# Antibody mutants against an Actinomadura ATP-binding protein

Target, an ATP-binding protein from Actinomadura: MVEMLPLVAEVGSVAVGRRWLRDVLEPEFGEGHPKVDDTLQALSEVLTNAVLYGTGRHVRVTCTVDGDGAEVAVHNDGRAGGMRPQRQNAAPDAEGGRGLDLVAAFSDQWGIKLIPPDEVKVWFRVRFA

Starting Fv, with heavy (H:) and light (L:) chains each numbered sequentially: VH: EVQLVQSGPELKKPGASVKVSCKASGYTSTRVLVNWVRQAPGQGLEWMGWIFIAIGKTTYADDFKGRFVFSLDTSVSTAYLQISSLKAEDTAVYYCERDERRSNWGQGTLVTVSS VL: DIQVTQSPSSLSASVGDRVTITCITSTDEIPLVNWYQQKPGKVPKLLISGFNTLQPGVPSRFSGSGSGTDFTLTISSLQPEDVATYYCLQTNNNLKTFGQGTKVEIK

This is the structural model for those sequences.
Amino acid sequence: MVEMLPLVAEVGSVAVGRRWLRDVLEPEFGEGHPKVDDTLQALSEVLTNAVLYGTGRHVRVTCTVDGDGAEVAVHNDGRAGGMRPQRQNAAPDAEGGRGLDLVAAFSDQWGIKLIPPDEVKVWFRVRFA
Amino acid sequence: EVQLVQSGPELKKPGASVKVSCKASGYTSTRVLVNWVRQAPGQGLEWMGWIFIAIGKTTYADDFKGRFVFSLDTSVSTAYLQISSLKAEDTAVYYCERDERRSNWGQGTLVTVSS
Amino acid sequence: DIQVTQSPSSLSASVGDRVTITCITSTDEIPLVNWYQQKPGKVPKLLISGFNTLQPGVPSRFSGSGSGTDFTLTISSLQPEDVATYYCLQTNNNLKTFGQGTKVEIK
């Protein structure tokens, strides 16, 4: 099961993303599951980083539920004509690496992928079992 | 600025245990990792693992699963590395490192294991 | 887990030479890459984070670059105070791995 939420890249969108992700995860894994809050904290850090330090005006949050776990990802979109190459100029921890430490703390796996031509995906996985 | 002060050198016999401390001073946050790094004499750096201060979650590199245990006493801003069943090959300098706004390293603790 | 290959293991160069040190990973995912300098008898010092972000107080002759799994530390004009061992540290997932180190000496 894959859910997607498009967001404007602004600070208020972090709270929207958190509420949305809770509404995706709790029906699947149980209301009040202790790992849901951990997952929301990891999303908050990735999404805040994308809003404050990303170059696009929009981001997308995806959640893929797969068996006893979920993958959450934030996709920074590119823009025509002026976008800084994400791989060379904006390492995910270049301006504030604390968010990725929190992702590592609250997830089971995480990573960063370049999706051609210029989309950056930051993903993490949580097992709820 | 965060400063990390480690406990002093240790001389131990094989089979003993040792506990290395790493005390943070200055402005500190609990939302950081403490990394532990080993350097045997004349050798390179080896990452051992980290402990996340806020919740005590640990990760260990494969070679350091078992006899090596990270712990915390947050009331005194101190992280610990305990090594049990010491072997001669555990002889090394052990560093702690915190990256709060910039990388800060402890001065290192020499642990010597000899008969 | 990640396999990291750092090369060369040692080098000798003259003052003013351009020096290049390479760190390669076996993973397909984009790693986080840091570069450290360790002078004899000293603790390691972070030079570059995020493969290309120079740390405050580090001379501009140091630079980092990377593409895919290949990452490079460059010293554009080697100075006597740059005699040290240099390490890359790659982070993928929750695991970190140091390269083997590169000892830099002046001839």

Nothing here is measured in a lab: every structure and every effect comes from a computer prediction.

## H:p.Lys57Met

Q: Can methionine stand in for lysine in CDR-H2?

A: The mutation is predicted to be severely damaging, so the starting design remains the parent. H:Lys57 rests on target Ala105 and hydrogen-bonds to the backbone of target Ala104, Ala105 and Ser107, where a helix ends. Methionine cannot donate these bonds, which may explain why no reliable binding mode emerges.

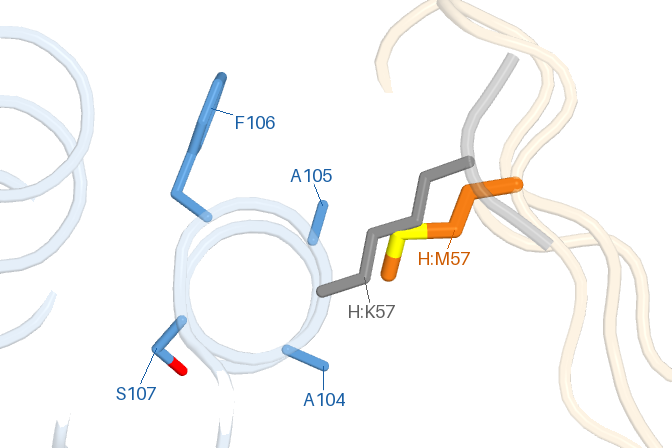
H:p.Lys57Met near target Ala104, Ala105 and Ser107, with the old side chain gray, the new one orange and target residues blue. Only one of the repeated predictions is pictured each time, with dashes for its possible hydrogen bonds; the text counts only contacts that most of the models share.

## H:p.Leu33Val/H:p.Arg101Tyr/L:p.Phe51Val

Q: What happens when CDR-H1, CDR-H3 and CDR-L2 change together?

A: The mutant scores far below the parent and is dropped. H:Leu33 lies against target Asp101, L:Phe51 against target Arg87 and Gln88, and H:Arg101 grazes target Arg98. The shorter valines might leave gaps, but the mutant has no dependable pose and no single mutation can be blamed.

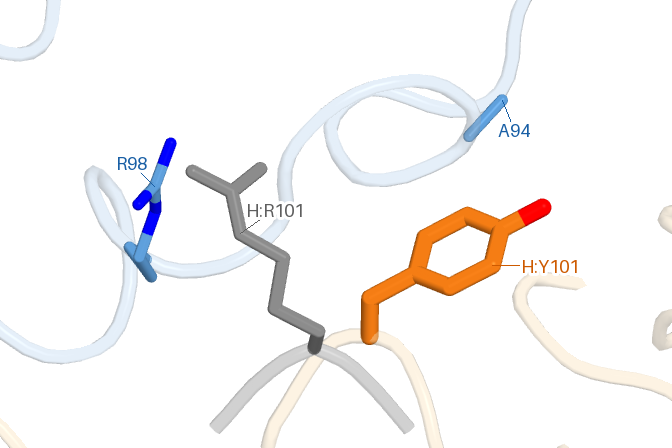
H:p.Arg101Tyr, overlaid on the parent's pose, near target Ala94 and Arg98.

## L:p.Asn94His

Q: How does histidine fare at this CDR-L3 position?

A: It is predicted to be advantageous, and the mutant becomes the parent. L:Asn94 touches target Ala104 and hydrogen-bonds to target Trp110. Histidine trades that bond for bonds to the backbone of target Ala104 and Ser107, and adds packing on target Asp108 and Gln109. Its polar ring seems to suit this helix-to-strand junction. Elsewhere, L:Lys96 gains a salt bridge to target Asp101, H:Arg31 bonds to target Gln41, and H:Phe52 replaces H:Ile55 against target Phe106.

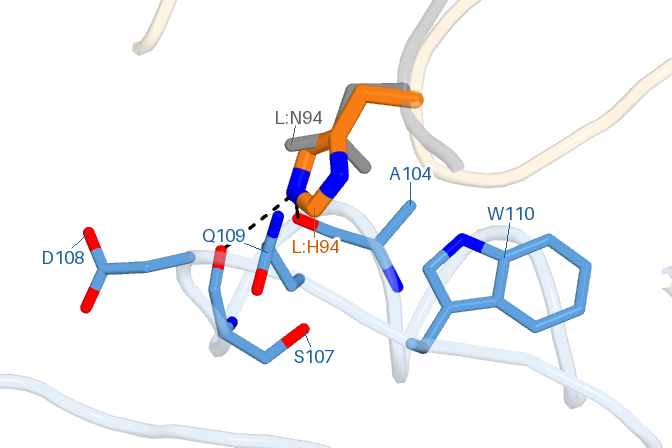
L:p.Asn94His with target Ala104 and Ser107 to Trp110.

## H:p.Phe52Val

Q: What does exchanging a ring for a small branched side chain do in CDR-H2?

A: The result is a predicted loss, and the parent stays. H:Phe52 covers target Leu102, Ala105 and Phe106, whereas valine only brushes the first two. The binder shifts, and H:Lys57 loses its bonds to target Ala104 and Ser107. This hydrophobic helix face probably needs a larger side chain.

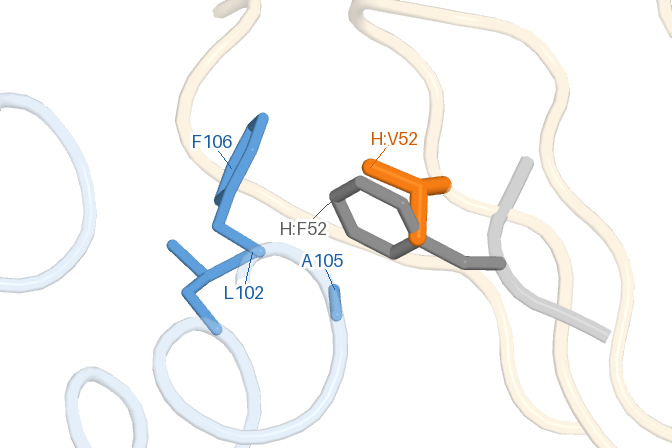
H:p.Phe52Val facing target Leu102, Ala105 and Phe106.

## H:p.Arg101Val/L:p.Phe51Tyr

Q: What follows from valine in CDR-H3 and tyrosine in CDR-L2?

A: The pair is predicted to be tolerated, with no real change, and is not kept. H:Arg101 only grazes target Arg98, while H:Val101 bonds to it through its own backbone. L:Phe51 has no stable contact in this parent, and tyrosine merely skims target Asn89. Neither side chain appears to contribute much here.

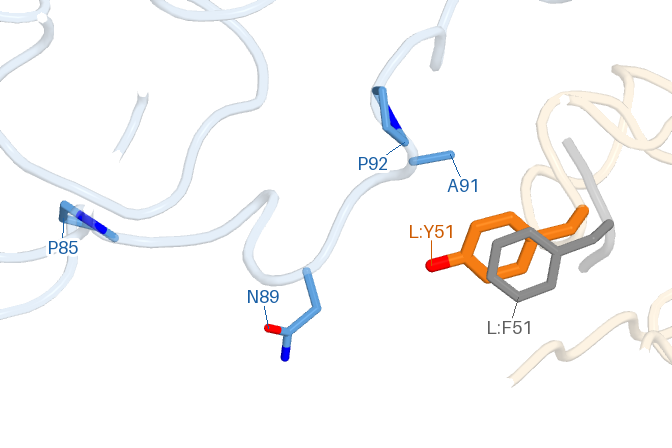
L:p.Phe51Tyr near target Pro85, Asn89, Ala91 and Pro92.

## L:p.Asn93Leu

Q: What if this CDR-L3 asparagine becomes hydrophobic?

A: A large predicted loss follows, leaving the parent in place. L:Asn93 lies against target Gln109 and hydrogen-bonds with target Trp110, using backbone atoms on both sides. The leucine mutant finds no convincing pose, perhaps because its bulkier side chain hinders a close approach to this strand.

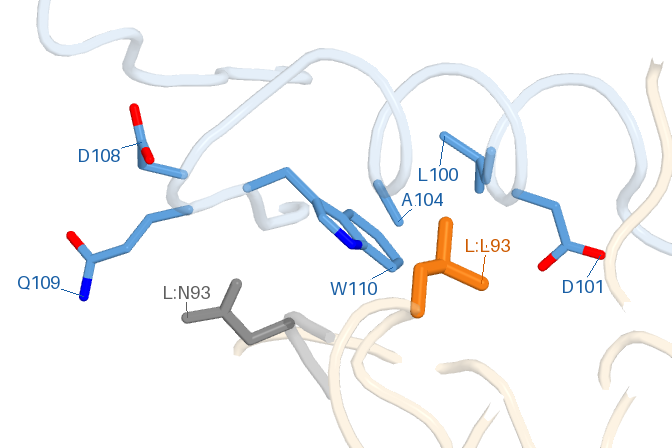
L:p.Asn93Leu, overlaid on the parent's pose, near target Asp108, Gln109 and Trp110.

## H:p.Phe52Tyr/H:p.Lys57Arg/L:p.Gly50Leu

Q: How do two conservative CDR-H2 swaps combine with leucine in CDR-L2?

A: The mutant scores below the parent and is set aside. H:Tyr52 keeps the phenylalanine's contacts, and L:Leu50 just reaches target Gly97. H:Arg57 retains the backbone bond to target Ala105 but loses those to Ala104 and Ser107. Its flat, broad tip may fit the helix end less well, though the pose also shifts and the mutations' effects cannot be separated.

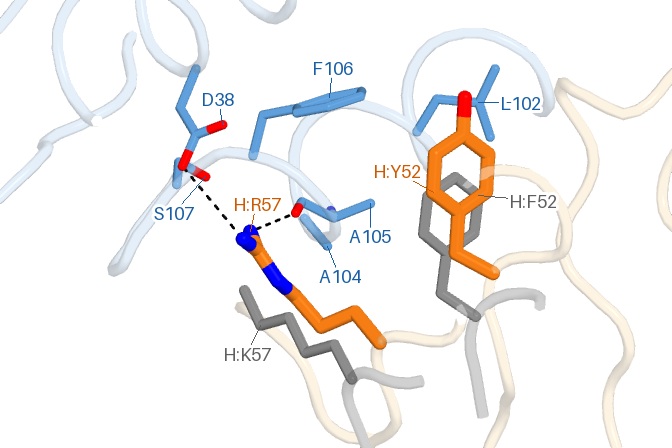
H:p.Phe52Tyr/H:p.Lys57Arg with target Leu102 and Ala104 to Ser107.

## H:p.Lys57Met/H:p.Glu100Gln/L:p.Pro56Lys

Q: How does the CDR-H2 methionine behave alongside changes in CDR-H3 and CDR-L2?

A: The combination is predicted to be severely damaging and is discarded. No credible pose forms. In the parent, the H:Glu100 backbone bonds to target Arg98 and L:Pro56 has no lasting contact. Losing the H:Lys57 bonds could be enough, given the earlier single mutant.

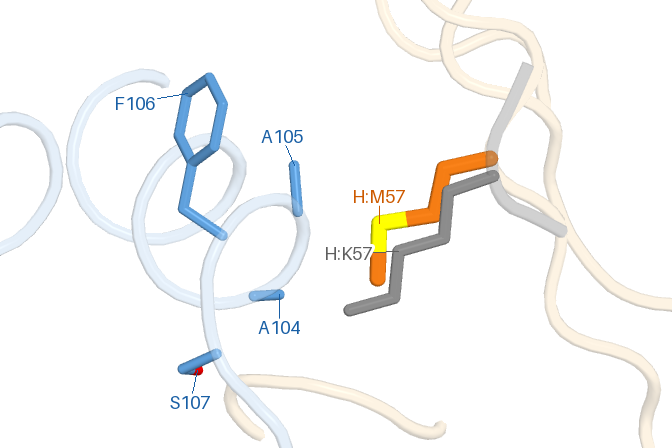
H:p.Lys57Met, overlaid on the parent's pose, beside target Ala104 to Ser107.

## H:p.Asp99Glu/L:p.Ser49Trp/L:p.Leu54Ser

Q: What comes of a longer acid in CDR-H3, a framework tryptophan and serine in CDR-L2?

A: This is a predicted loss, so the parent stands. H:Asp99 and L:Ser49 only graze the target loop spanning Ala94 to Arg98. In the shifted pose, L:Trp49 lies on target Gly97, while H:Glu99 comes near target Asp101, where like charges may repel. L:Ser54, like the leucine, makes no stable contact.

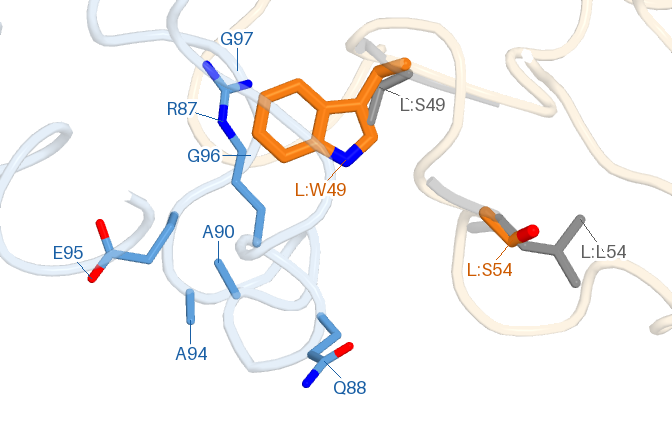
L:p.Ser49Trp/L:p.Leu54Ser near target Arg87 and Ala94 to Gly97.

## H:p.Arg102Gln/L:p.Ile30Trp/L:p.Asn93Tyr

Q: What do aromatics in CDR-L1 and CDR-L3 do, together with glutamine in CDR-H3?

A: The mutant falls far below the parent in the prediction and is not kept. L:Ile30 pairs backbone to backbone with target Ile112 and packs along Ile112 to Leu114, L:Asn93 bonds to target Trp110, and H:Arg102 skims target Arg98. No reliable pose remains. The large rings may crowd the strand, though neither is tested alone.

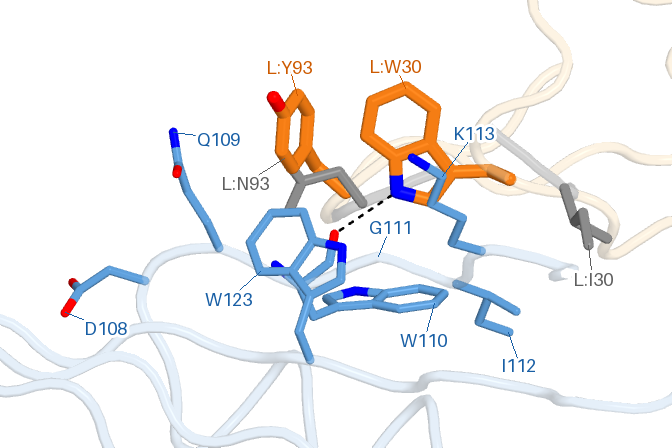
L:p.Ile30Trp/L:p.Asn93Tyr along target Asp108 to Lys113.

## L:p.Asn93His

Q: How does a polar ring do in place of this CDR-L3 asparagine?

A: Histidine is predicted to be damaging, and the parent is retained. It bonds to the backbone of target Trp110, but the bond from the binder's own backbone and the packing on target Gln109 disappear as the pose moves. Together with the leucine result, this suggests limited room.

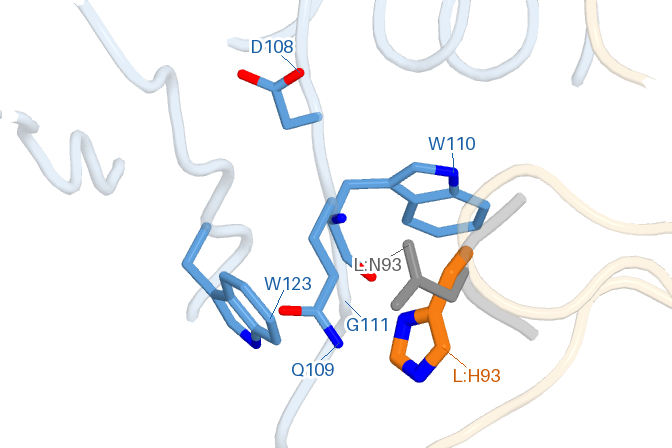
L:p.Asn93His beside target Asp108 to Gly111.

## L:p.Ile30Tyr/L:p.Asn52Tyr

Q: What is the effect of a tyrosine in each of CDR-L1 and CDR-L2?

A: The pair scores below the parent and is dropped. L:Tyr30 contacts target Trp110 and Gly111 instead of Ile112 to Leu114, and L:Glu29 takes over the backbone pairing with target Ile112. L:Tyr52 gains a contact with target Arg84, while L:Leu32 loses target Trp110. The altered fit along the strand is a plausible cause.

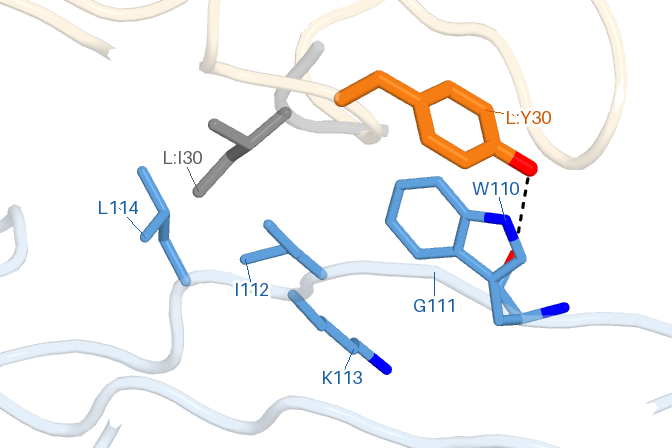
L:p.Ile30Tyr along target Trp110 to Leu114.

## H:p.Arg102Lys/L:p.Thr53Val

Q: Do lysine in CDR-H3 and valine in CDR-L2 make a difference?

A: They are predicted to be tolerated, scoring about level with the parent, which stays. H:Arg102 brushes target Arg98 and L:Thr53 brushes target Ala94. The pose shifts and neither replacement holds a contact, but there seems to be little to lose.

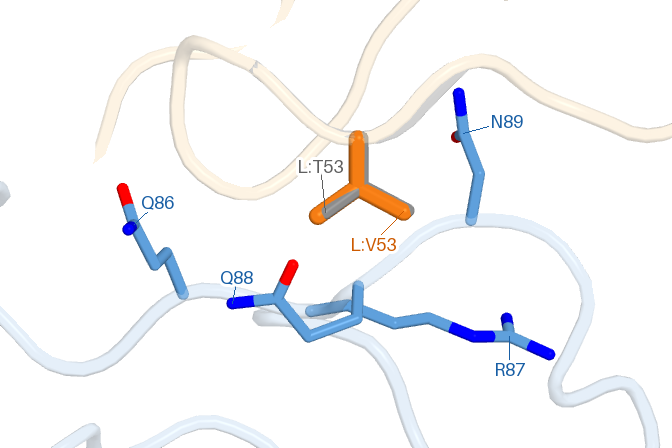
L:p.Thr53Val, with the parent overlaid on the new pose, near target Gln86 to Asn89.

## H:p.Arg101Lys/L:p.Asn93Gly

Q: What happens with lysine in CDR-H3 and glycine in CDR-L3?

A: This is a predicted gain, and both mutations pass into the new parent. H:Lys101 loses the arginine's faint contact with target Arg98. L:Gly93 gives up the asparagine's side-chain contacts but keeps its backbone bond to target Trp110. Glycine may let the loop settle against the strand, yet the contacts do not explain the gain, and neither mutation is isolated.

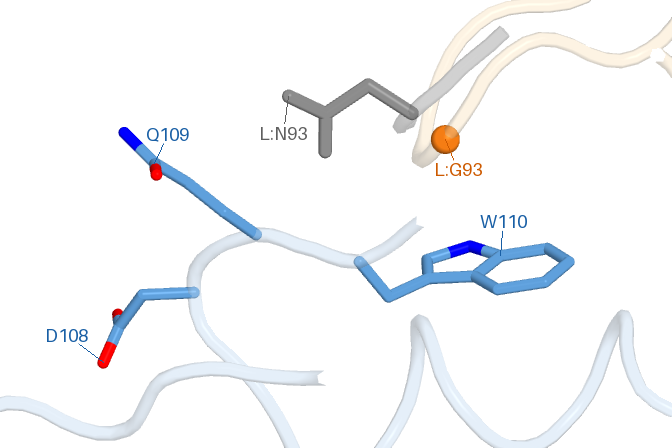
L:p.Asn93Gly beside target Asp108, Gln109 and Trp110.

## H:p.Glu100Met/L:p.Ile30Asn/L:p.Pro31Asn

Q: How do methionine in CDR-H3 and adjacent asparagines in CDR-L1 fare?

A: They bring a large predicted loss and are not adopted. L:Asn30 keeps the backbone pairing with target Ile112 but loses isoleucine's packing on Ile112 and Leu114. L:Asn31 and H:Met100 add only glancing contacts, and L:Leu32 moves from target Leu100 toward Ile112. Lost hydrophobic packing may matter, as may removing the proline's restraint on the loop.

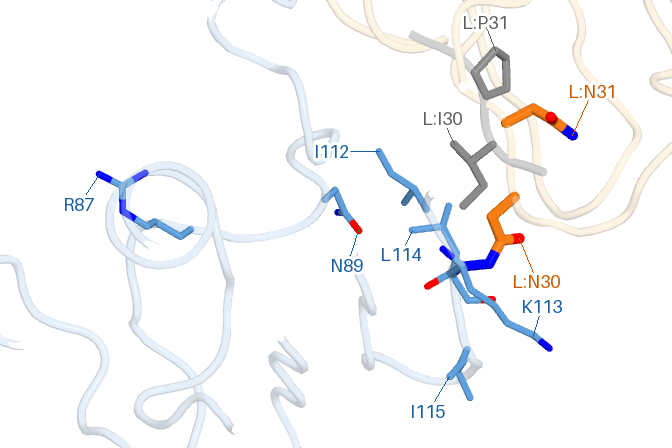
L:p.Ile30Asn/L:p.Pro31Asn near target Ile112 to Ile115.

## L:p.Gly50Tyr/L:p.Asn52Gly/L:p.Thr53Ile

Q: What does reshaping CDR-L2 with tyrosine, glycine and isoleucine do?

A: The set is predicted to be advantageous and is carried forward. None of the original residues holds a stable contact. Now L:Tyr50 lies against target Gly97, Arg98 and Asp101, hydrogen-bonding to the aspartate, L:Ile53 rests on target Tyr53, and L:Gly52 grazes target Arg87. As the pose shifts, H:Glu97 and H:Asp99 form salt bridges with target Arg98. Engaging this underused surface probably helps, though the credit belongs to the set.

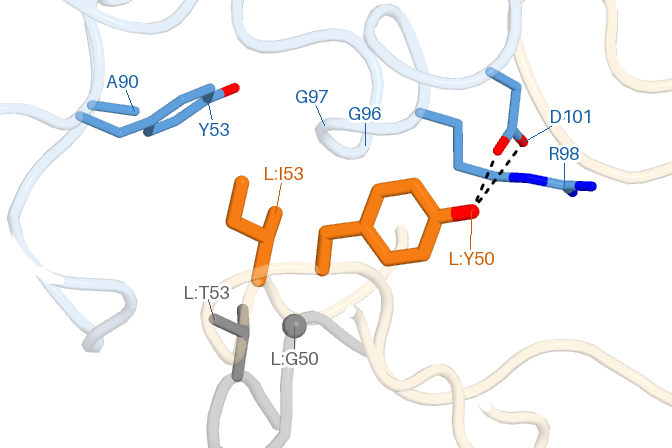
L:p.Gly50Tyr/L:p.Thr53Ile with target Tyr53, Gly97, Arg98 and Asp101.

## What the predictions favor

The best design carries H:p.Arg101Lys/L:p.Gly50Tyr/L:p.Asn52Gly/L:p.Thr53Ile/L:p.Asn93Gly/L:p.Asn94His. It scores far above the start, with a confidently predicted interface.

Its sequence: VH: EVQLVQSGPELKKPGASVKVSCKASGYTSTRVLVNWVRQAPGQGLEWMGWIFIAIGKTTYADDFKGRFVFSLDTSVSTAYLQISSLKAEDTAVYYCERDEKRSNWGQGTLVTVSS VL: DIQVTQSPSSLSASVGDRVTITCITSTDEIPLVNWYQQKPGKVPKLLISYFGILQPGVPSRFSGSGSGTDFTLTISSLQPEDVATYYCLQTNGHLKTFGQGTKVEIK

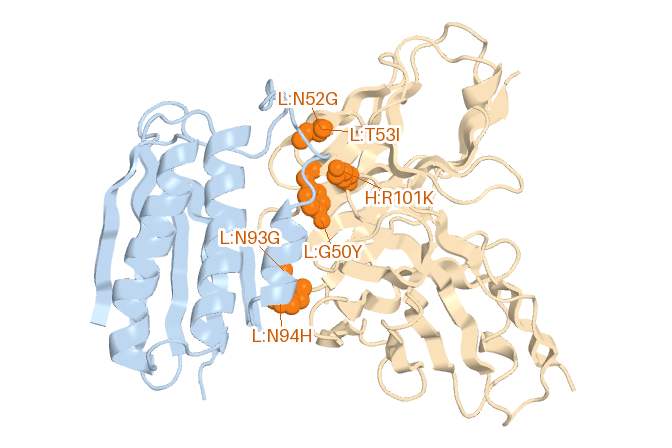
The final complex, with the target pale blue, the binder pale orange and side chains that differ from the start as orange spheres.

On the target helix from Leu100 to Phe106, the predictions favor an aromatic ring at H:52, with H:Lys57 and L:His94 hydrogen-bonding to the backbone at the helix end. Along the target strand from Trp110 to Leu114, they favor backbone bonds, supported by hydrophobic L:Ile30 and L:Leu32 and a small residue at L:93.

Around target Arg98 and Asp101, the best model pairs opposite charges, using H:Glu97 and H:Asp99 for the arginine and L:Lys96 for the aspartate. L:Tyr50 offers both a ring and a hydroxyl there, while L:Phe51 and L:Ile53 cover target Tyr53. H:Arg31 pairs with target Glu45 throughout the starting and final models.

The predictions argue against methionine at H:57, valine at H:52 and anything bulkier than asparagine at L:93. On weaker evidence from combined mutations, they also disfavor arginine at H:57, aromatic or polar replacements at L:30, and a longer acid at H:99 near target Asp101.